How does a small protein grip a surface where methionines, alanines, a leucine and a phenylalanine lie among charged side chains and exposed backbone? It has to cover the nonpolar groups without stranding the polar ones away from water. That is the problem posed by our target, a DUF4286 family protein from Alphaproteobacteria. Every structure and binding verdict here comes from computation, not experiment.

The target sequence: MAEYKLLVLSNPVDGQDEEFNHWYDTVHLPDVLAVDGVVGAERFRLLSGDRWRYLAIYSLECDDPASVEAELMARAGTERMQMSAAFNLSDFFMGSAQSLAPYRPA

Our starting minibinder, 88 residues long: GELSEEEEEFIEIIAEEVPEFSKEELLELLKEKSAEEINERIQELAEEGKERLAFALFRILMMKRGGRVAFETADGKVFSREFPPQNQ

The predicted pose of the binder on its target:
Amino acid sequence: MAEYKLLVLSNPVDGQDEEFNHWYDTVHLPDVLAVDGVVGAERFRLLSGDRWRYLAIYSLECDDPASVEAELMARAGTERMQMSAAFNLSDFFMGSAQSLAPYRPA
Amino acid sequence: GELSEEEEEFIEIIAEEVPEFSKEELLELLKEKSAEEINERIQELAEEGKERLAFALFRILMMKRGGRVAFETADGKVFSREFPPQNQ
Repeated sequence: MAEYKLLVLSNPVDGQDEEFNHWYDTVHLPDVLAVDGVVGAERFRLLSGDRWRYLAIYSLECDDPASVEAELMARAGTERMQMSAAFNLSDFFMGSAQSLAPYRPA
Repeated sequence: GELSEEEEEFIEIIAEEVPEFSKEELLELLKEKSAEEINERIQELAEEGKERLAFALFRILMMKRGGRVAFETADGKVFSREFPPQNQ
């Protein structure tokens, strides 16, 4: 079992930021955290660039992050993980990452 | 004809989950429509509040442009495939 991060960059449908964020925080995050191996989440609003407006970083503890991604994709759009019409399904990125070397100043 | 075994399997699952789309309609979307055309339909369905249908087409889009498509069986097991891009 190892530690990974799962990154989701996304956009709301234009003009629907409020609905997008409310659903994300109250419905979506609990549903994502219900997936085995997802142990934490933090959301961010991007302050630069114009490709994506929001980032979610999930902390994973699992053997295989591809299995966590598969579970998320299998649940999305079902009653176990109801999606919002405010989430732009055609414009997002999801990918997992392994830490190479944490760096902290001495 | 041009349908891989994996594509046929996933089209069948989608058609069973979302009977509003026939297998023939899903095959036409996958084989005959561009990614842009599918994306436009996804946006239309989402605006109409038809999330389940929009997500069915999202899976077709992933099969076409390349990406992971996954389904969960009733006993909680997950079938998952990574599809290569068919075209840009």

The binder faces the target with its third and fourth helices and two strands. Each variant is made from, and compared with, the best design so far, which we call the parent sequence.

## Variant 1

We begin with asparagine 39 to aspartate and arginine 52 to leucine, a pair predicted to impair binding. In the parent, Asn39 on helix 3 meets target Ser90, while Arg52 on helix 4 grazes target Gly77. Both substitutions make the binder more negative, but the variant cannot be placed reliably, so the cause stays open.

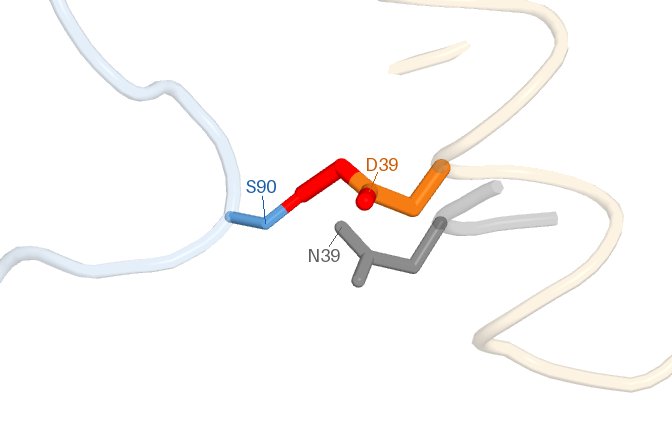
Asparagine 39 to aspartate beside target Ser90, with the old side chain gray, the new one orange and the target blue. Each close-up shows one of several predicted models, with close polar atoms joined by dashes; the text follows the consensus of the predictions, so the two can differ.

## Variant 2

Alanine 54 to glutamate with arginine 68 to lysine gives a far poorer predicted binder, with no dependable pose. The parent's Ala54 lies at the edge of target Leu89, and Arg68, on strand 1, rests against target Glu69 and Ala70. A carboxylate near leucine may be costly, though we cannot separate the two effects.

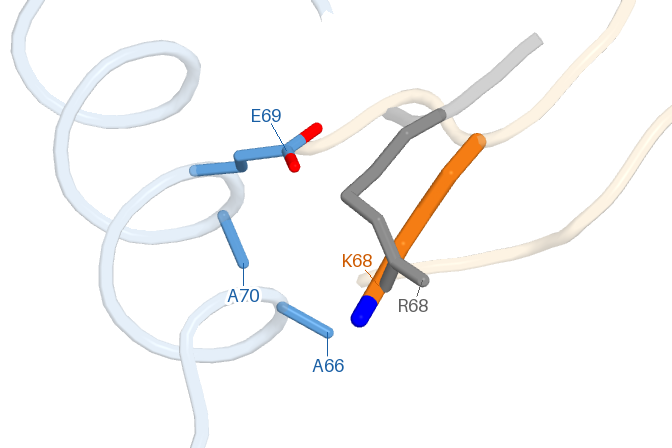
Arginine 68 to lysine near target Ala66, Glu69 and Ala70.

## Variant 3

Arginine 68 to leucine, alone, is predicted to improve binding. The side chain keeps its contact with target Glu69 and trades target Ala70 for Met73, plausibly a good nonpolar partner for leucine. Elsewhere, binder Arg65 gains a hydrogen bond to the backbone of target Ser90. This becomes the parent sequence.

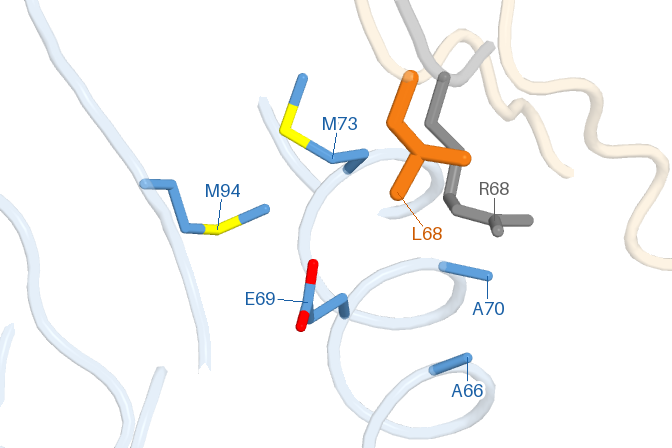
Arginine 68 to leucine among target Glu69, Ala70, Met73 and Met94.

## Variant 4

With phenylalanine 55 to leucine and leucine 68 to methionine, we expect a much weaker binder. The parent's Phe55, on helix 4, spans target Ala76, Gly77, Met83 and Leu89. Both replacements are hydrophobic, yet no convincing complex emerges, so nonpolar character alone seems insufficient.

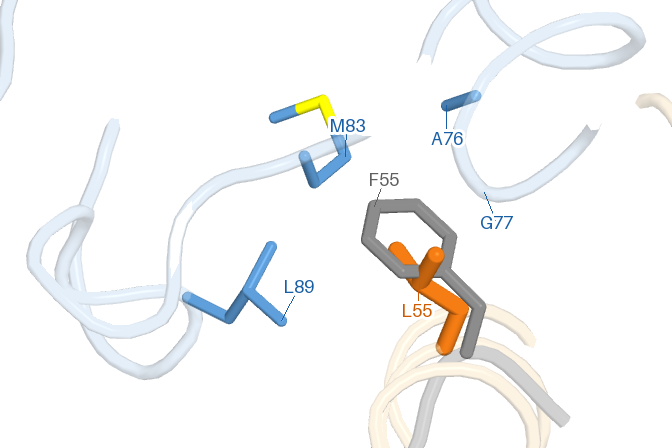
Phenylalanine 55 to leucine beside target Ala76, Gly77, Met83 and Leu89.

## Variant 5

Leucine 68 to tyrosine and serine 80 to aspartate are predicted to impair binding greatly. Ser80, on strand 2, only brushes target Ala70 in the parent. Tyrosine might crowd target Met73, or aspartate might be repelled by nearby target glutamates, but the new pose is too uncertain to tell.

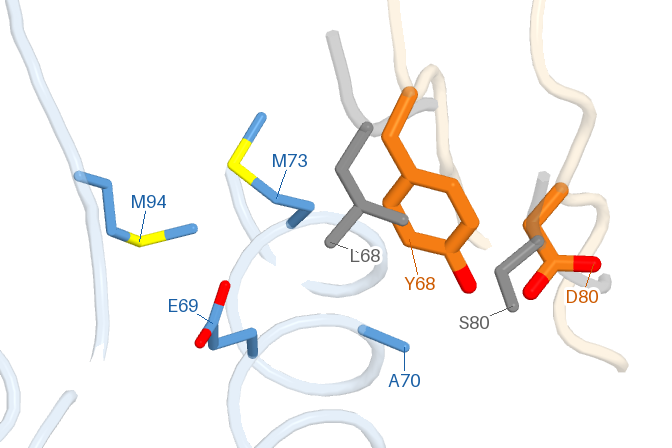
Leucine 68 to tyrosine and serine 80 to aspartate, with target Glu69, Ala70 and Met73.

## Variant 6

Phenylalanine 58 to threonine with leucine 68 to methionine makes a far poorer predicted binder, lacking a settled pose. From helix 4, the parent's Phe58 reaches target Met73, Leu89 and Phe92. Small, polar threonine probably covers that hydrophobic cluster badly, although binder Met68 may share the blame.

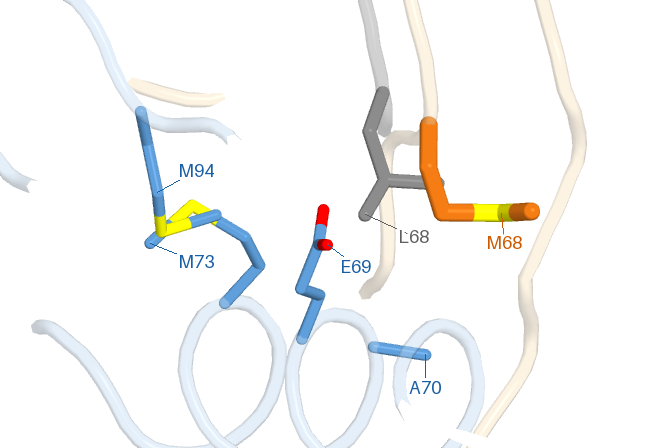
Leucine 68 to methionine near target Glu69, Met73 and Met94.

## Variant 7

Next come glutamate 51 to tryptophan and leucine 68 to glutamine, expected to give a much weaker binder. The parent's Glu51, on helix 4, lies against target Gly77, Gln82 and Met83 and hydrogen bonds to the Met83 backbone. Tryptophan cannot accept such a bond, and glutamine brings polarity toward target Met73. Either could explain why no reliable complex forms in the model.

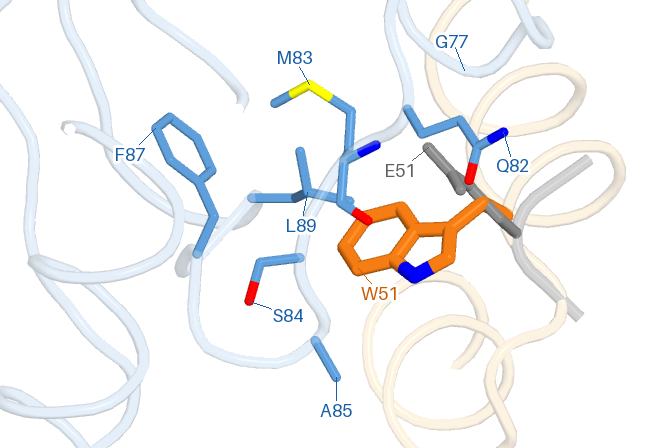
Glutamate 51 to tryptophan beside target Gly77, Gln82 and Met83.

## Variant 8

Arginine 65 to tyrosine plus valine 78 to threonine is predicted to impair binding sharply, leaving the pose unresolved. We remove the helix 4 arginine that bonds to target Ser90, and put a hydroxyl where strand 2 meets target Ala70 and Ala74. Both are plausible costs.

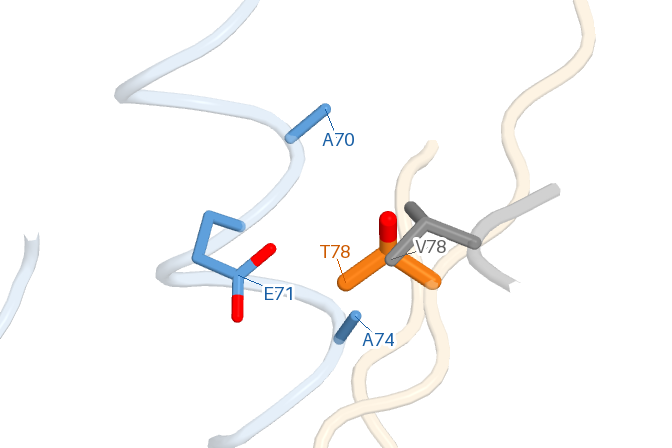
Valine 78 to threonine, laid onto the parent's pose, with target Ala70, Glu71 and Ala74.

## Variant 9

Combining arginine 65 to isoleucine with leucine 68 to phenylalanine yields a far poorer predicted binder. Isoleucine's side chain cannot hydrogen bond to target Ser90, and a rigid ring may fit awkwardly between target Glu69 and Met73. Without a trustworthy pose, that remains inference.

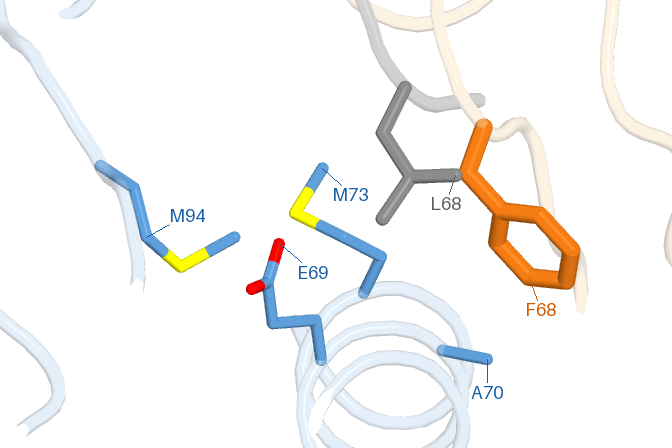
Leucine 68 to phenylalanine near target Glu69, Met73 and Met94.

## Variant 10

Arginine 59 to phenylalanine with phenylalanine 71 to isoleucine is expected to be a much weaker binder, of uncertain placement. The parent's Arg59, on helix 4, hydrogen bonds to the backbone of target Met73, whereas Phe71 on strand 1 just skims target Ala74. Losing the donor may matter, as may altered packing within the binder.

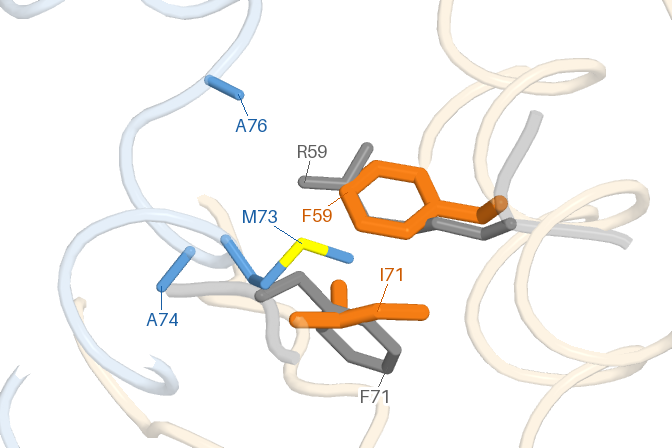
Arginine 59 to phenylalanine and phenylalanine 71 to isoleucine, with target Met73, Ala74 and Ala76.

## Variant 11

Glutamate 51 to leucine and phenylalanine 58 to methionine are together predicted to impair binding severely. No clear pose results. Leucine forfeits the hydrogen bond to target Met83 just as the binder's contact with the hydrophobic cluster is reshaped, so we cannot apportion the loss.

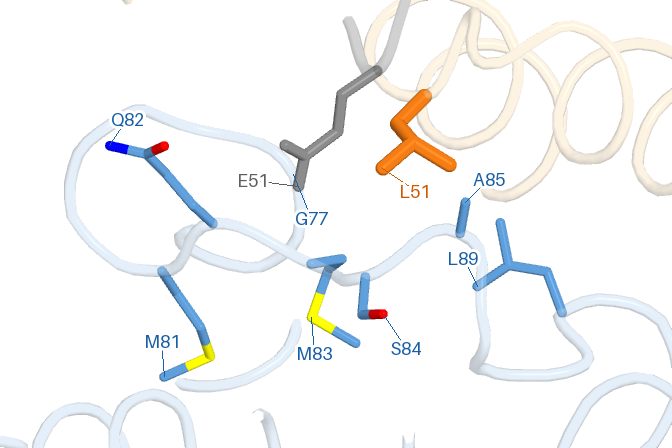
Glutamate 51 to leucine beside target Gly77, Gln82 and Met83.

## Variant 12

Alanine 46 to leucine with alanine 70 to methionine gives a much poorer predicted binder that cannot be confidently positioned. Binder Ala46, on helix 3, sits against target Ala85, and binder Ala70, on strand 1, nestles against target Ala70, Met73 and Ala74. One or both sites may lack room for a longer side chain.

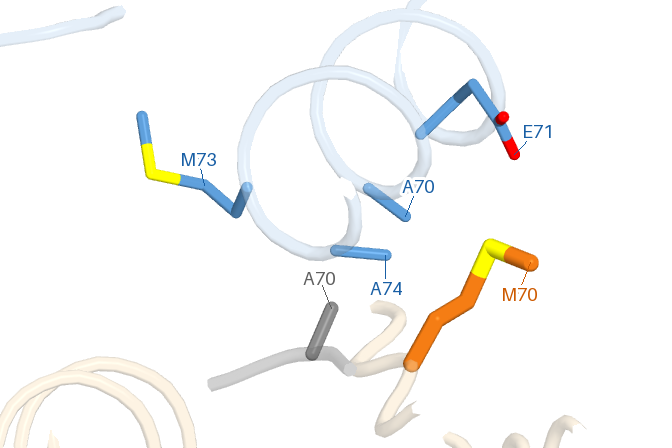
Binder alanine 70 to methionine facing target Ala70, Glu71, Met73 and Ala74.

## Variant 13

Asparagine 39 to alanine with valine 78 to isoleucine is expected to be a stronger binder. Ile78 keeps valine's contacts with target Ala70 and Ala74 and also reaches Glu71. Ala39 gives up a hydrogen bond and most contact with target Ser90, and binder Arg59 loses its bond to target Met73. Fuller packing may outweigh those losses, though neither substitution is tested alone. Both pass into the parent sequence.

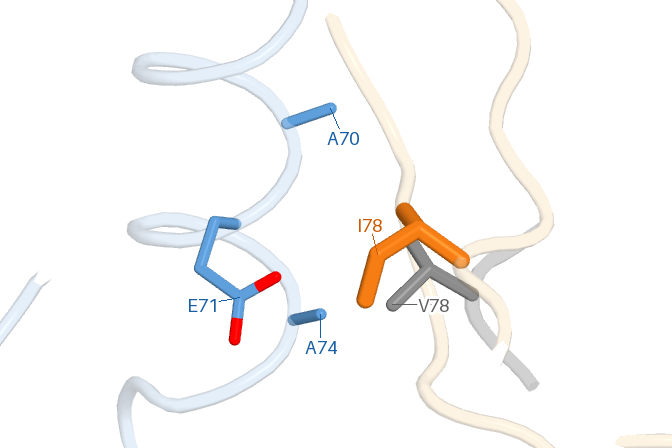
Valine 78 to isoleucine beside target Ala70, Glu71 and Ala74.

## Variant 14

Phenylalanine 58 to methionine, by itself, is predicted to impair binding. Met58 retains target Phe92 but loses Met73 and Leu89. Binder Glu51 loses target Gly77 and its bond to Met83, and binder Ala46 leaves target Ala85. New contacts from binder Ile42 and Gln43 to target Ser90, and the restored Arg59 bond, apparently fail to compensate.

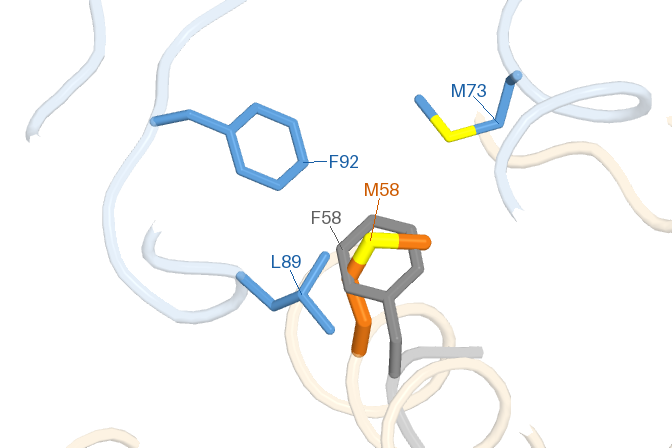
Phenylalanine 58 to methionine with target Met73, Leu89 and Phe92.

## Variant 15

Phenylalanine 55 to valine together with phenylalanine 58 to methionine makes a better predicted binder. Val55 keeps target Ala76 and Gly77 while releasing Met83 and Leu89, and Met58 now reaches target Met73, Leu89 and Phe92. Binder Met62 also gains target Phe92, and Arg59 regains its backbone bond.

Why does the same methionine fare differently? The only difference from the previous variant is valine, which may leave room for helix 4 to settle against the cluster. We carry both substitutions forward.

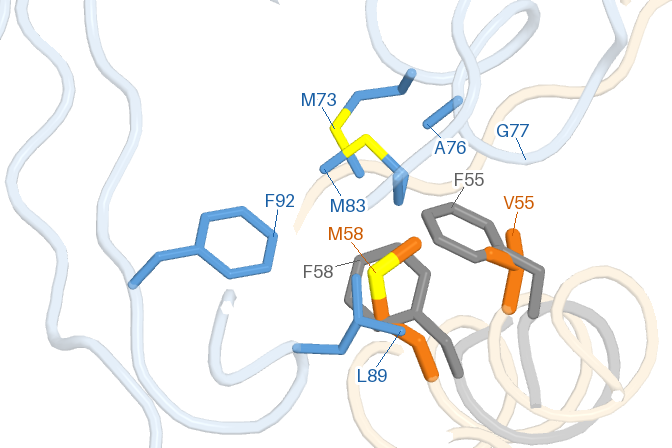
Phenylalanine 55 to valine and phenylalanine 58 to methionine, with target Met73, Ala76, Gly77, Leu89 and Phe92.

## Variant 16

With leucine 61 to serine, the expectation is a weaker binder. Leu61, on helix 4, leans on target Ser90, while serine holds no lasting contact. That lost packing seems to outweigh a new hydrogen bond from binder Arg59 to the backbone of target Ala76, so leucine stays.

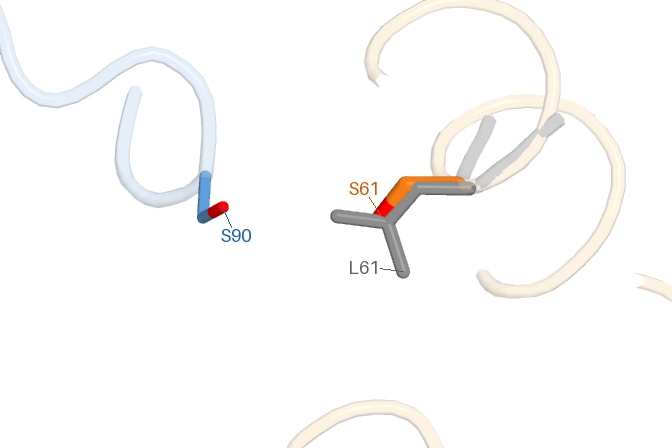
Leucine 61 to serine beside target Ser90.

## What the target favors

The best design is variant 15, a far better predicted binder than the start, carrying Ala39, Val55, Met58, Leu68 and Ile78.

Its sequence: GELSEEEEEFIEIIAEEVPEFSKEELLELLKEKSAEEIAERIQELAEEGKERLAVALMRILMMKRGGLVAFETADGKIFSREFPPQNQ

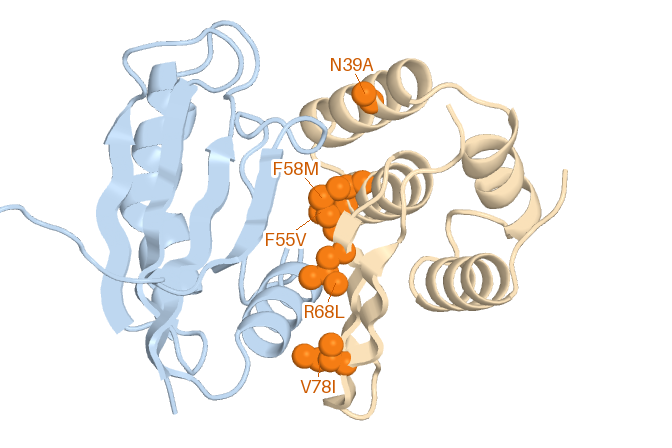
The final complex, target pale blue and binder pale orange, with side chains that differ from the start as orange spheres.

The predictions favor nonpolar side chains sized to fit together. On helix 4, Met58 covers target Met73, Leu89 and Phe92 when paired with the small Val55, and Leu61 and Met62 extend the contact. On the strands, Leu68 suits target Met73, and Ile78 lies along the target helix. Around this core, binder Glu51, Arg59 and Arg65 hydrogen bond to the target backbone, and binder Glu72 pairs with target Arg80.

They disfavor serine at binder position 61, and Met58 beside Phe55. More tentatively, since these substitutions come in pairs, they argue against enlarging the alanines at 46 and 70, replacing the backbone-binding side chains with hydrophobic ones, putting threonine at 58 or 78, or exchanging Leu68 for methionine, glutamine or an aromatic ring.